# Reading an Antibody Interface on a Putative Monooxygenase

Target, a putative monooxygenase from Paracoccaceae: MALTILAQVRAVSGTEDQTRAEMTKLLAPTRAEAGCLFYDFYADNNDPCLFLFFEEWESRAHLEAHLQSPHLQACRAATADLGLTWVVNELSKVE

Starting antibody Fv, with heavy chain (H:) and light chain (L:) each numbered sequentially: VH: QVQLQESGGGLVQPRGSLKLSCAASGFTFSDYSMNWVRQAPGKGLEWVARIRKKLLNYATYYADSVRDRFTISRDDSQSMLYLQMNNLKTEDTGIYYCVRENKLGNMAYWGQGTTLTVSS VL: DIQLTQSPSSLAVSAGEKVTMNCKSSQNLDGYYLNFIKLAWYRQKPGQSPKLLIYWVSNRASGVPDRFTGSGSGTDFTLTISSVQAEDLAVYYCKQSNNGYTFGGGTKLEIK

The two are predicted to dock like this:
């Protein structure tokens, strides 16, 4: 059914502003995608290198289309050499 | 335009040491991560070591086969990459390539290689 | 440790023929989100240094002809040469950089 995603990205110290700028470019086009229920981007209040996406997609097919979108591909290229690390969880609501 | 020239290869006895150098030109050296890749005679490619660009704090990484024996380093002011090789073994014999990553992190630019022979 | 197994180890074809060579990973390389598949293909002509052909599974490096096509996902990846030319005589290596760096053993292509 709906898919909830928590994606953490960690920037290398000194790249956090560039990382934030490139990730912010994803927001408007992603929110316009079919099946995007929400797509929110956060900066950690204590660790300036840590950012999170909270997202929900109507189906796996919608998520897969997002992962192939031009704006996501552009972000991958723009950030490819910044040394970013990711931790991603697909989540089911427990209650 | 991008040029990478390895040097310092030669014949060394087992347990010996040798330092390889790579002179880089045609680009801003500090902006790129660098690698050493080797190839034993008649064999395939083997990654040896990586040193990240200045932006990524020069972090270093090694293949298990060379960890604790080899040290990768760079001098951005002279545009030089180095590989210090200690306690050499016969299986270290091969051609050693200096490799620059592109801005997508791919091993896009390769030198001509320098040959190391480790033999009694 | 991710191991890459290439097949066949060698093959010989006539100019103009289509060639497919395979690279199989010991682990699933599928990316999740911005963690994408870092599977590349390199060509090494006799007496020359390796040259990057394909990166991120299917993207051609600058100056690489359209006859070279990469594809695949998960554990199975393919390099295809749609119409082999004499200058394609080489050994072809796959490489992953999803976790550490690993090269495959190579596929030797001969032109008959």
């Amino acid at each position: 059914m709906a898919l909830t995603i928590l994606a953490q990205v960690r920037a290398v110290s000194g790249t956090e502003d560039q990382t934030r700028a490139e990730m912010t470019k994803l927001l408007a086009p992603t929110r316009a995608e079919a099946g995007c229920l929400f797509y929110d981007f956060y900066a950690d209040n204590n660790d300036p290198c840590l950012f999170l996406f909270f997202e929900e997609w109507e189906s796996r097919a919608h998520l897969e289309a997002h992962l192939q979108s031009p704006h996501l591909q552009a972000c991958r290229a723009a950030t490819a050499d910044l040394g970013l690390t990711w931790v991603v969880n697909e989540l089911s609501k427990v209650e | 335009q991008v040029q990478l020239q390895e040097s310092g290869g030669g014949l060394v006895q087992p347990r010996g040491s040798l330092k390889l150098s790579c002179a880089a030109s045609g680009f801003t050296f500090s902006d790129y991560s660098m690698n050493w890749v080797r190839q034993a005679p008649g064999k395939g490619l083997e990654w040896v070591a990586r040193i990240r660009k200045k932006l990524l704090n020069y972090a270093t990484y090694y293949a298990d086969s060379v960890r604790d024996r080899f040290t990768i380093s760079r001098d951005d002011s002279q545009s030089m990459l180095y590989l210090q090789m200690n306690n050499l073994k016969t299986e270290d014999t091969g051609i050693y390539y200096c490799v620059r990553e592109n801005k997508l992190g791919n091993m896009a630019y390769w030198g001509q290689g320098t040959t190391l022979t480790v033999s009694s | 440790d991710i191991q890459l197994t290439q097949s066949p180890s060698s093959l010989a074809v006539s100019a103009g023929e289509k060639v497919t060579m395979n690279c199989k990973s010991s682990q699933n390389l599928d990316g999740y989100y911005l963690n994408f598949i870092k599977l590349a293909w390199y060509r090494q002509k006799p007496g020359q240094s390796p040259k990057l052909l394909i990166y991120w599974v299917s993207n051609r490096a600058s100056g690489v002809p359209d006859r070279f096509t990469g594809s695949g996902s998960g554990t199975d990846f393919t390099l295809t040469i749609s119409s082999v030319q004499a200058e394609d005589l080489a050994v072809y290596y796959c490489k992953q950089s999803n976790n550490g760096y690993t090269f495959g053993g190579g596929t030797k292509l001969e032109i008959k």

Every structure and every binding outcome described here is computed by a model; none has been measured.

## H: leucine 55 to tyrosine, with L: tyrosine 33 to asparagine

The first candidate carries two mutations, one in CDR-H2 and one in CDR-L1. How does it compare with the starting design?

Result: it ranks far lower, and the starting design stays. Before the change, H:Leu55 packs against target Thr15. L:Tyr33 packs on Ala7, Tyr39, Phe53, Glu55 and Trp86, with hydrogen bonds to Tyr39 and Glu55, and its backbone bonds to Arg76. The model cannot place the new version confidently, so its contacts are unreadable. Losing the large aromatic ring of L:Tyr33 may matter, but the pair leaves the blame shared.

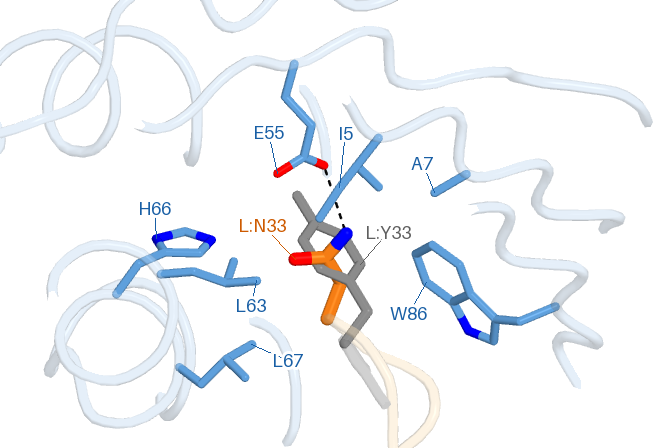
Close-up of L: tyrosine 33 to asparagine, with the old side chain in gray, the new one in orange and target residues, including Ala7, Glu55 and Trp86, in blue. The close-ups each come from a single predicted structure, whose polar contacts are dashed; only those that persist from model to model count as bonds in the text.

## L: phenylalanine 36 to valine

This candidate trims one CDR-L1 side chain from an aromatic ring to a small branched one. What does that do?

Result: almost nothing, with predicted binding about level, and the working design is kept. Phenylalanine packs on target Arg76, and so does valine. Nearby, L:Tyr33 exchanges packing on Tyr39 for packing on Val88. This spot probably needs only some nonpolar surface, not a ring.

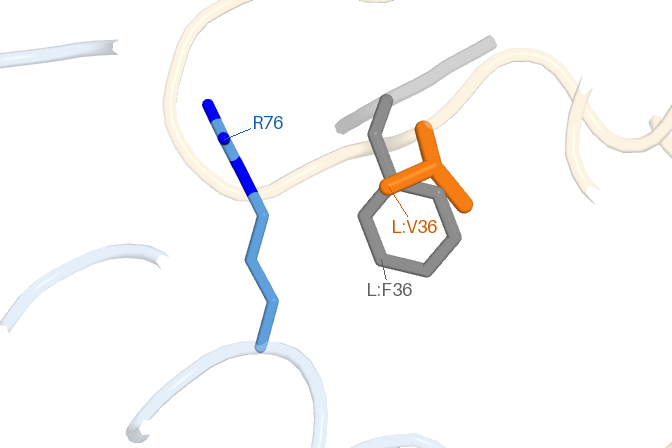
Close-up of L: phenylalanine 36 to valine beside target Arg76.

## H: leucine 55 to tyrosine, with H: asparagine 57 to histidine

Both mutations fall in CDR-H2. Does the loop accept them together?

Result: the pair is predicted to diminish binding by a wide margin, so neither is carried forward. In the working design, H:Leu55 packs on target Thr15, while H:Asn57 only grazes Val12 and Ser13. No reliable placement emerges for the new side chains, and the contacts cannot say which mutation does the harm.

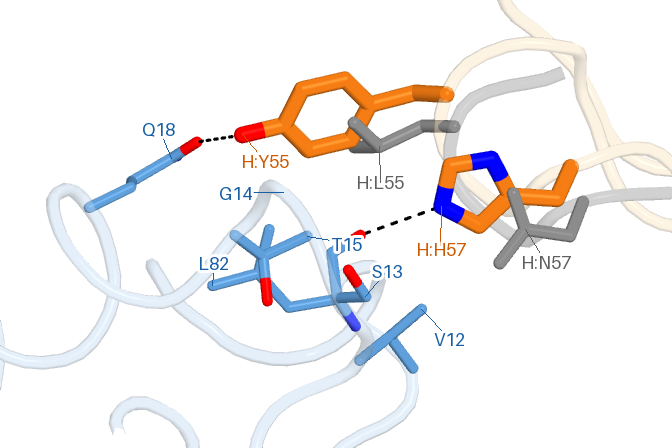
Close-up of H: leucine 55 to tyrosine and H: asparagine 57 to histidine, near target Val12, Ser13, Thr15 and Leu82.

## H: leucine 104 to glycine, with L: phenylalanine 36 to isoleucine

One mutation removes a side chain from CDR-H3; the other swaps one nonpolar residue for another in CDR-L1. Where does this candidate land?

Result: it is much less likely to bind, by the model, and the working design stands. H:Leu104 packs on target Ala77 and Ala80, and L:Phe36 on Arg76. The modelled pose is again too uncertain to read. Glycine has no side chain to cover the alanines, which may explain the drop, though the pair does not prove it.

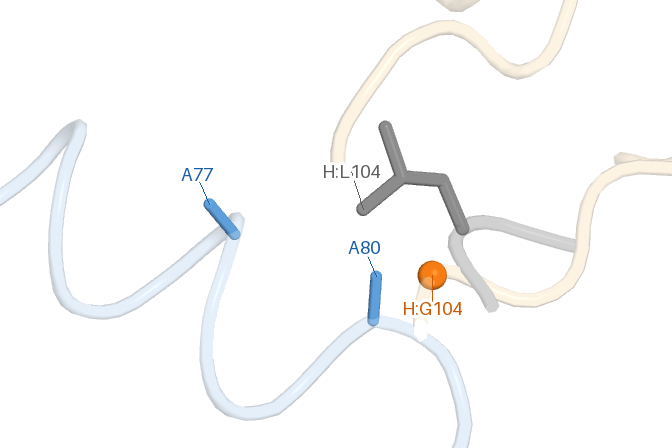
Close-up of H: leucine 104 to glycine near target Ala77 and Ala80.

## H: asparagine 102 to arginine

Here a neutral CDR-H3 residue becomes a long, positively charged one. Is the extra charge useful?

Result: the model predicts a large loss, and the mutation is dropped. H:Asn102 has only a marginal contact with target Asp81. An arginine might be expected to suit that acid, yet the model finds no trustworthy pose for it. The contacts do not explain why.

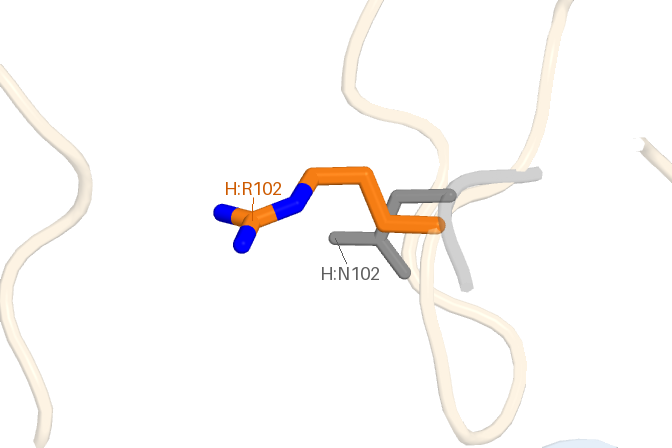
Close-up of H: asparagine 102 to arginine, with no target residue close enough to be drawn.

## H: asparagine 57 to histidine

This CDR-H2 mutation now stands alone. What does it do without a partner?

Result: it ranks higher, and histidine 57 joins the working design. Asparagine merely brushes target Val12 and Ser13; the histidine side chain hydrogen-bonds to the backbone of Ser13. That added polar contact plausibly outweighs the loss of L:Tyr33's contacts with Tyr39. The result also casts suspicion on tyrosine 55 in the earlier pair.

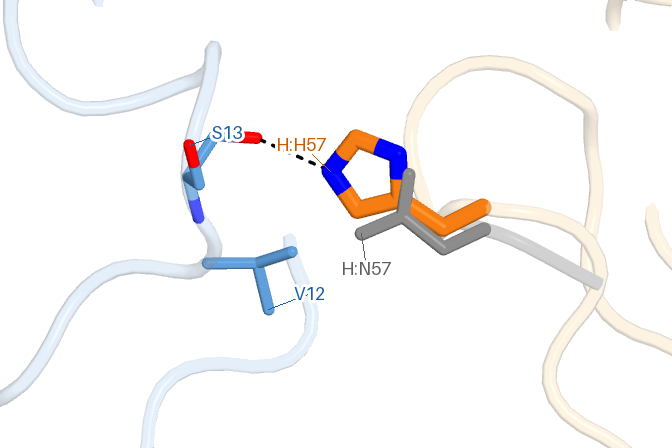
Close-up of H: asparagine 57 to histidine near target Val12 and Ser13.

## L: leucine 34 to phenylalanine, with L: phenylalanine 36 to valine

Two neighbouring CDR-L1 positions change, one gaining a ring and the other losing one. Is that a fair trade?

Result: the candidate is predicted to boost binding, and both mutations are carried forward. Residue 34 packs on target Met23, Leu72, Cys75, Arg76 and Trp86 before and after, and with phenylalanine its backbone also hydrogen-bonds to Arg76. Valine 36 still packs on Arg76. Since that valine was neutral alone in an earlier background, the larger aromatic side chain at 34 is the likelier source of the gain.

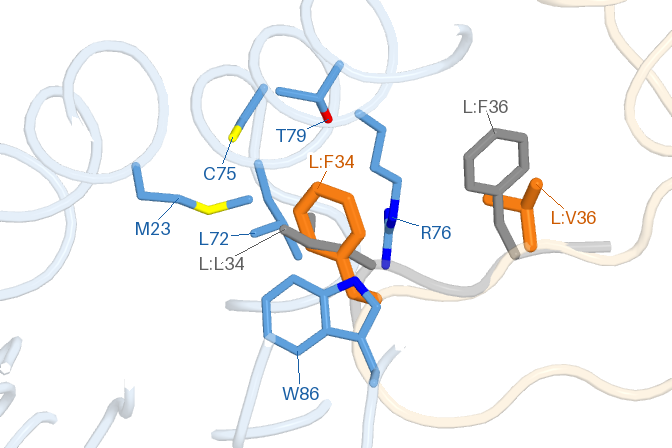
Close-up of L: leucine 34 to phenylalanine and L: phenylalanine 36 to valine, near target Met23, Leu72, Arg76 and Trp86.

## H: glycine 105 to serine, with L: tyrosine 32 to aspartate

A small polar group enters CDR-H3 while CDR-L1 exchanges an aromatic residue for an acid. What is the net effect?

Result: a predicted loss, so the working design is unchanged. Serine 105 gains a hydrogen bond to the backbone of target Ala80, where glycine only skimmed Asp81. Aspartate 32 gives up tyrosine's packing on Val88 and Glu90 and its hydrogen bond to Glu90, keeping just a faint touch on Trp86. An acid near acidic Glu90 is probably unfavorable, though the mutations are not separated.

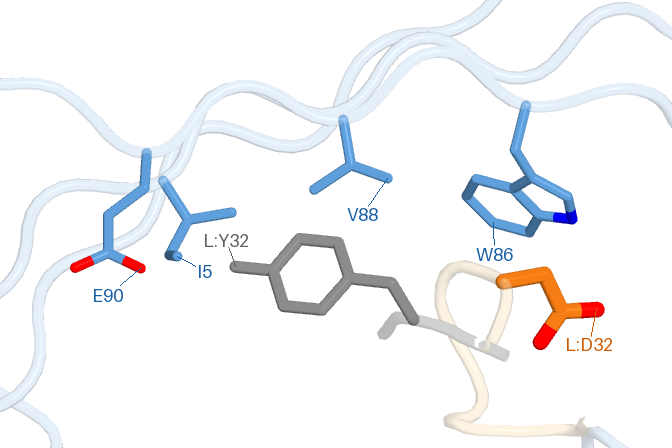
Close-up of L: tyrosine 32 to aspartate near target Ile5, Trp86, Val88 and Glu90.

## H: leucine 56 to isoleucine, with L: asparagine 35 to glutamate

One mutation reshapes a nonpolar side chain in CDR-H2; the other adds negative charge in CDR-L1. Do they help?

Result: this candidate is predicted to stabilize the complex, and both mutations are kept. Their own contacts hardly move: residue 56 still packs on target Val12 and Leu82, and residue 35 still just grazes Trp86. Elsewhere, H:Arg52 replaces H:Lys53 in hydrogen bonding to the backbone of Asp81, and L:Trp56 adds packing on Arg76. These shifts do not clearly explain the gain or show which mutation earns it.

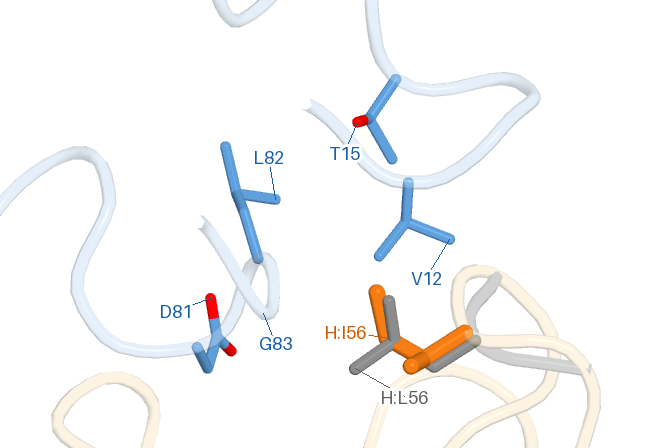
Close-up of H: leucine 56 to isoleucine near target Val12, Asp81 and Leu82.

## L: tyrosine 33 to arginine, with L: glutamate 35 to valine

CDR-L1 trades an aromatic residue for a positive charge, and an acid for a nonpolar side chain. Can the new chemistry substitute?

Result: binding is predicted to fall sharply, and the working design remains. Tyrosine 33 packs on target Ala7, Glu55, Leu67, Trp86 and Val88 and hydrogen-bonds to Glu55. Arginine forms a salt bridge with Glu55 but loses the packing on Ala7 and Trp86. Valine 35 does pack on Trp86, while L:Phe34 loses its contacts with Arg76. One charge pair probably cannot repay the lost aromatic packing.

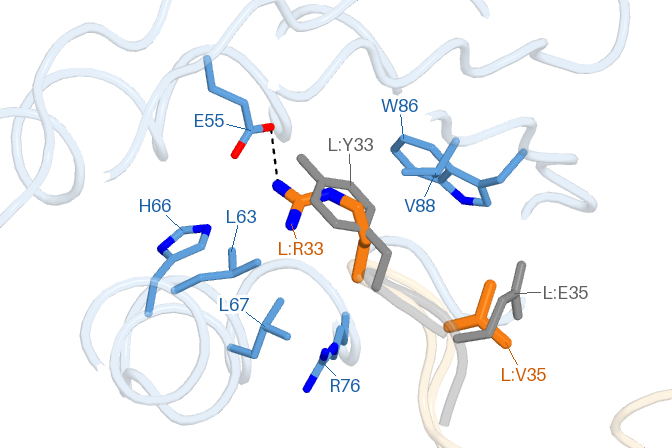
Close-up of L: tyrosine 33 to arginine and L: glutamate 35 to valine, near target Glu55, Leu67, Trp86 and Val88.

## H: leucine 104 to phenylalanine, with L: tyrosine 33 to serine

CDR-H3 gains a ring and CDR-L1 loses one. How does the model judge the exchange?

Result: it is far less likely to bind, by the model, and nothing is carried forward. Phenylalanine 104 keeps packing on target Ala77 but loses Ala80. Serine 33 only skims Leu67, Arg76 and Val88, and tyrosine's hydrogen bonds go. Serine is probably too small to fill tyrosine's place, although phenylalanine 104 may contribute.

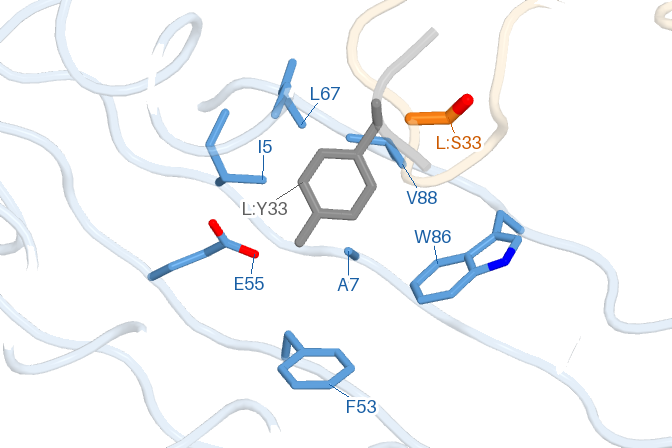
Close-up of L: tyrosine 33 to serine near target Ala7, Phe53, Glu55 and Trp86.

## H: lysine 53 to asparagine

This mutation removes a positive charge from CDR-H2. Is that charge essential?

Result: the candidate ranks roughly level, so the working design stays. Lysine 53 forms a salt bridge with target Asp81, whereas asparagine makes only slight contact. H:Arg52 now forms a salt bridge with the same acid, which may compensate.

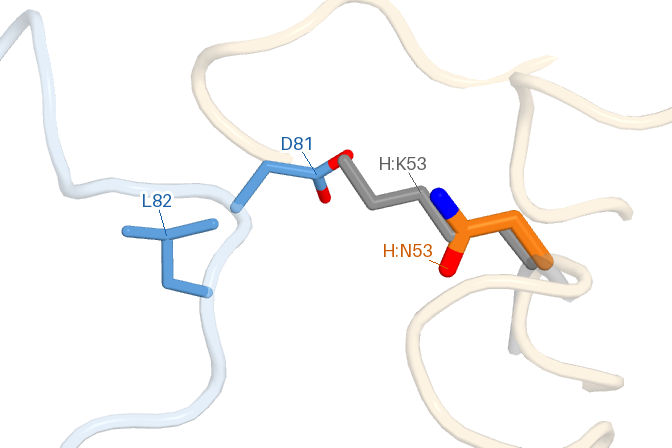
Close-up of H: lysine 53 to asparagine near target Asp81 and Leu82.

## L: phenylalanine 34 to asparagine, with L: asparagine 98 to serine

A polar side chain replaces the ring in CDR-L1, alongside a small change in CDR-L3. What follows?

Result: a large predicted loss, leaving the working design in place. Asparagine 34 hydrogen-bonds to target Arg76 and still packs on Trp86, but contacts with Met23, Leu72 and Cys75 vanish. Residue 98 has no steady target contact either way. The polar replacement probably suits this mostly nonpolar pocket poorly.

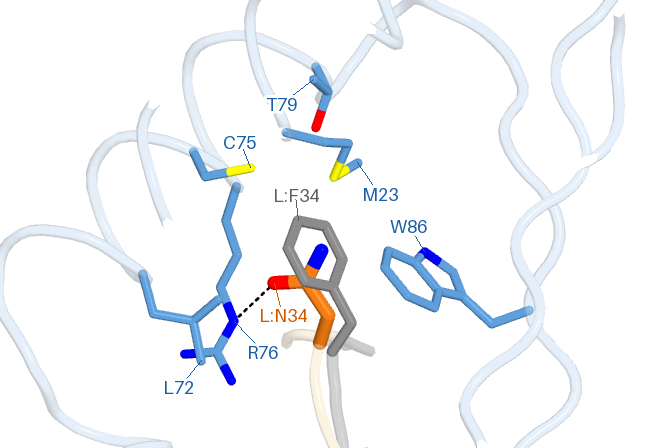
Close-up of L: phenylalanine 34 to asparagine near target Met23, Leu72, Arg76 and Trp86.

## L: phenylalanine 34 to asparagine, with L: glutamate 35 to asparagine

The same change at 34 returns with a different neighbour. Does the new partner alter the picture?

Result: no, it is predicted to destabilize the complex severely, and it is set aside. Asparagine 34 retains packing only on target Trp86, and asparagine 35 barely meets Arg76. Lost nonpolar contact at 34 is again the plausible reason, with a contribution from 35 possible.

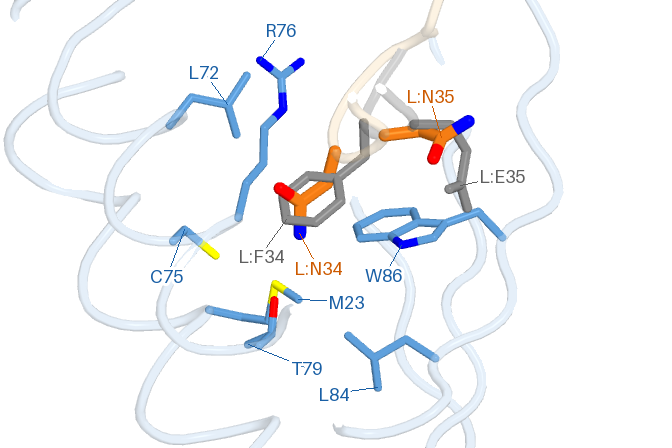
Close-up of L: phenylalanine 34 to asparagine and L: glutamate 35 to asparagine, near target Met23, Leu72, Arg76 and Trp86.

## H: arginine 52 to aspartate

Here a CDR-H2 positive charge becomes a negative one. How much does the model mind?

Result: very little; predicted binding is about unchanged, and arginine stays. Its hydrogen bond to the backbone of target Asp81 disappears, and aspartate finds no steady contact. H:Lys53 keeps its salt bridge with Asp81 and adds a hydrogen bond to that residue's backbone, which may cover the loss.

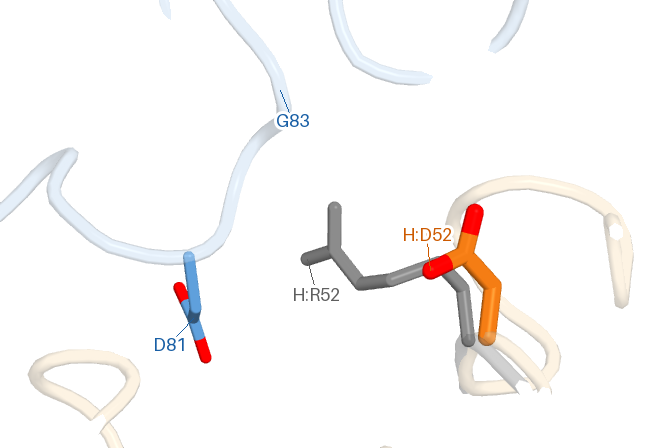
Close-up of H: arginine 52 to aspartate near target Asp81 and Gly83.

## The overall best design

The best design combines H: asparagine 57 to histidine, H: leucine 56 to isoleucine, L: leucine 34 to phenylalanine, L: asparagine 35 to glutamate and L: phenylalanine 36 to valine. It is predicted to bind far better than the starting design.

Final design: VH: QVQLQESGGGLVQPRGSLKLSCAASGFTFSDYSMNWVRQAPGKGLEWVARIRKKLIHYATYYADSVRDRFTISRDDSQSMLYLQMNNLKTEDTGIYYCVRENKLGNMAYWGQGTTLTVSS VL: DIQLTQSPSSLAVSAGEKVTMNCKSSQNLDGYYFEVIKLAWYRQKPGQSPKLLIYWVSNRASGVPDRFTGSGSGTDFTLTISSVQAEDLAVYYCKQSNNGYTFGGGTKLEIK

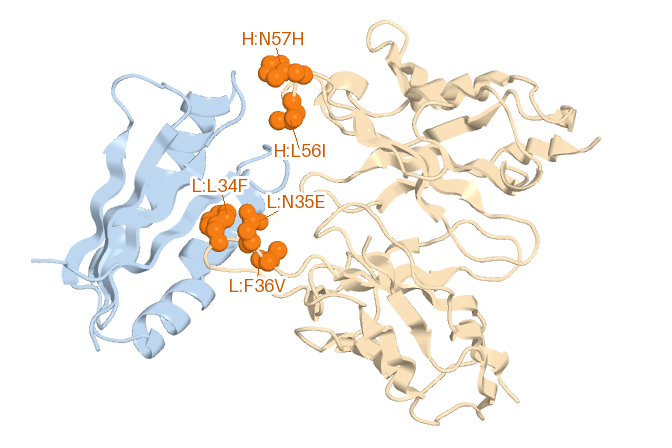
The whole final complex, with the target in pale blue, the binder in pale orange and the side chains that differ from the start as orange spheres.

## What this target wants from a binder

The predictions favor an aromatic core in CDR-L1. At L:33, they favor tyrosine, which combines broad packing with a hydrogen bond to target Glu55; asparagine, arginine and serine all sit in candidates that fall far, though always with a partner. At L:34, phenylalanine suits the pocket around Met23, Leu72 and Trp86, and asparagine is best avoided. L:36 tolerates phenylalanine or valine against Arg76. L:Tyr32 looks worth keeping, with aspartate a suspect near Glu90.

On the heavy chain, histidine 57 is favored for reaching the backbone of Ser13. Leucine 55 is safer than tyrosine beside Thr15. Leucine 104 suits Ala77 and Ala80, but the evidence against glycine and phenylalanine comes only from pairs. Arginine at 102 is best avoided. Near acidic Asp81, positive charge at 52 or 53 fits, and either can be replaced singly at little predicted cost; losing both is untested. Isoleucine 56 and glutamate 35 are favored together, their separate contributions unknown.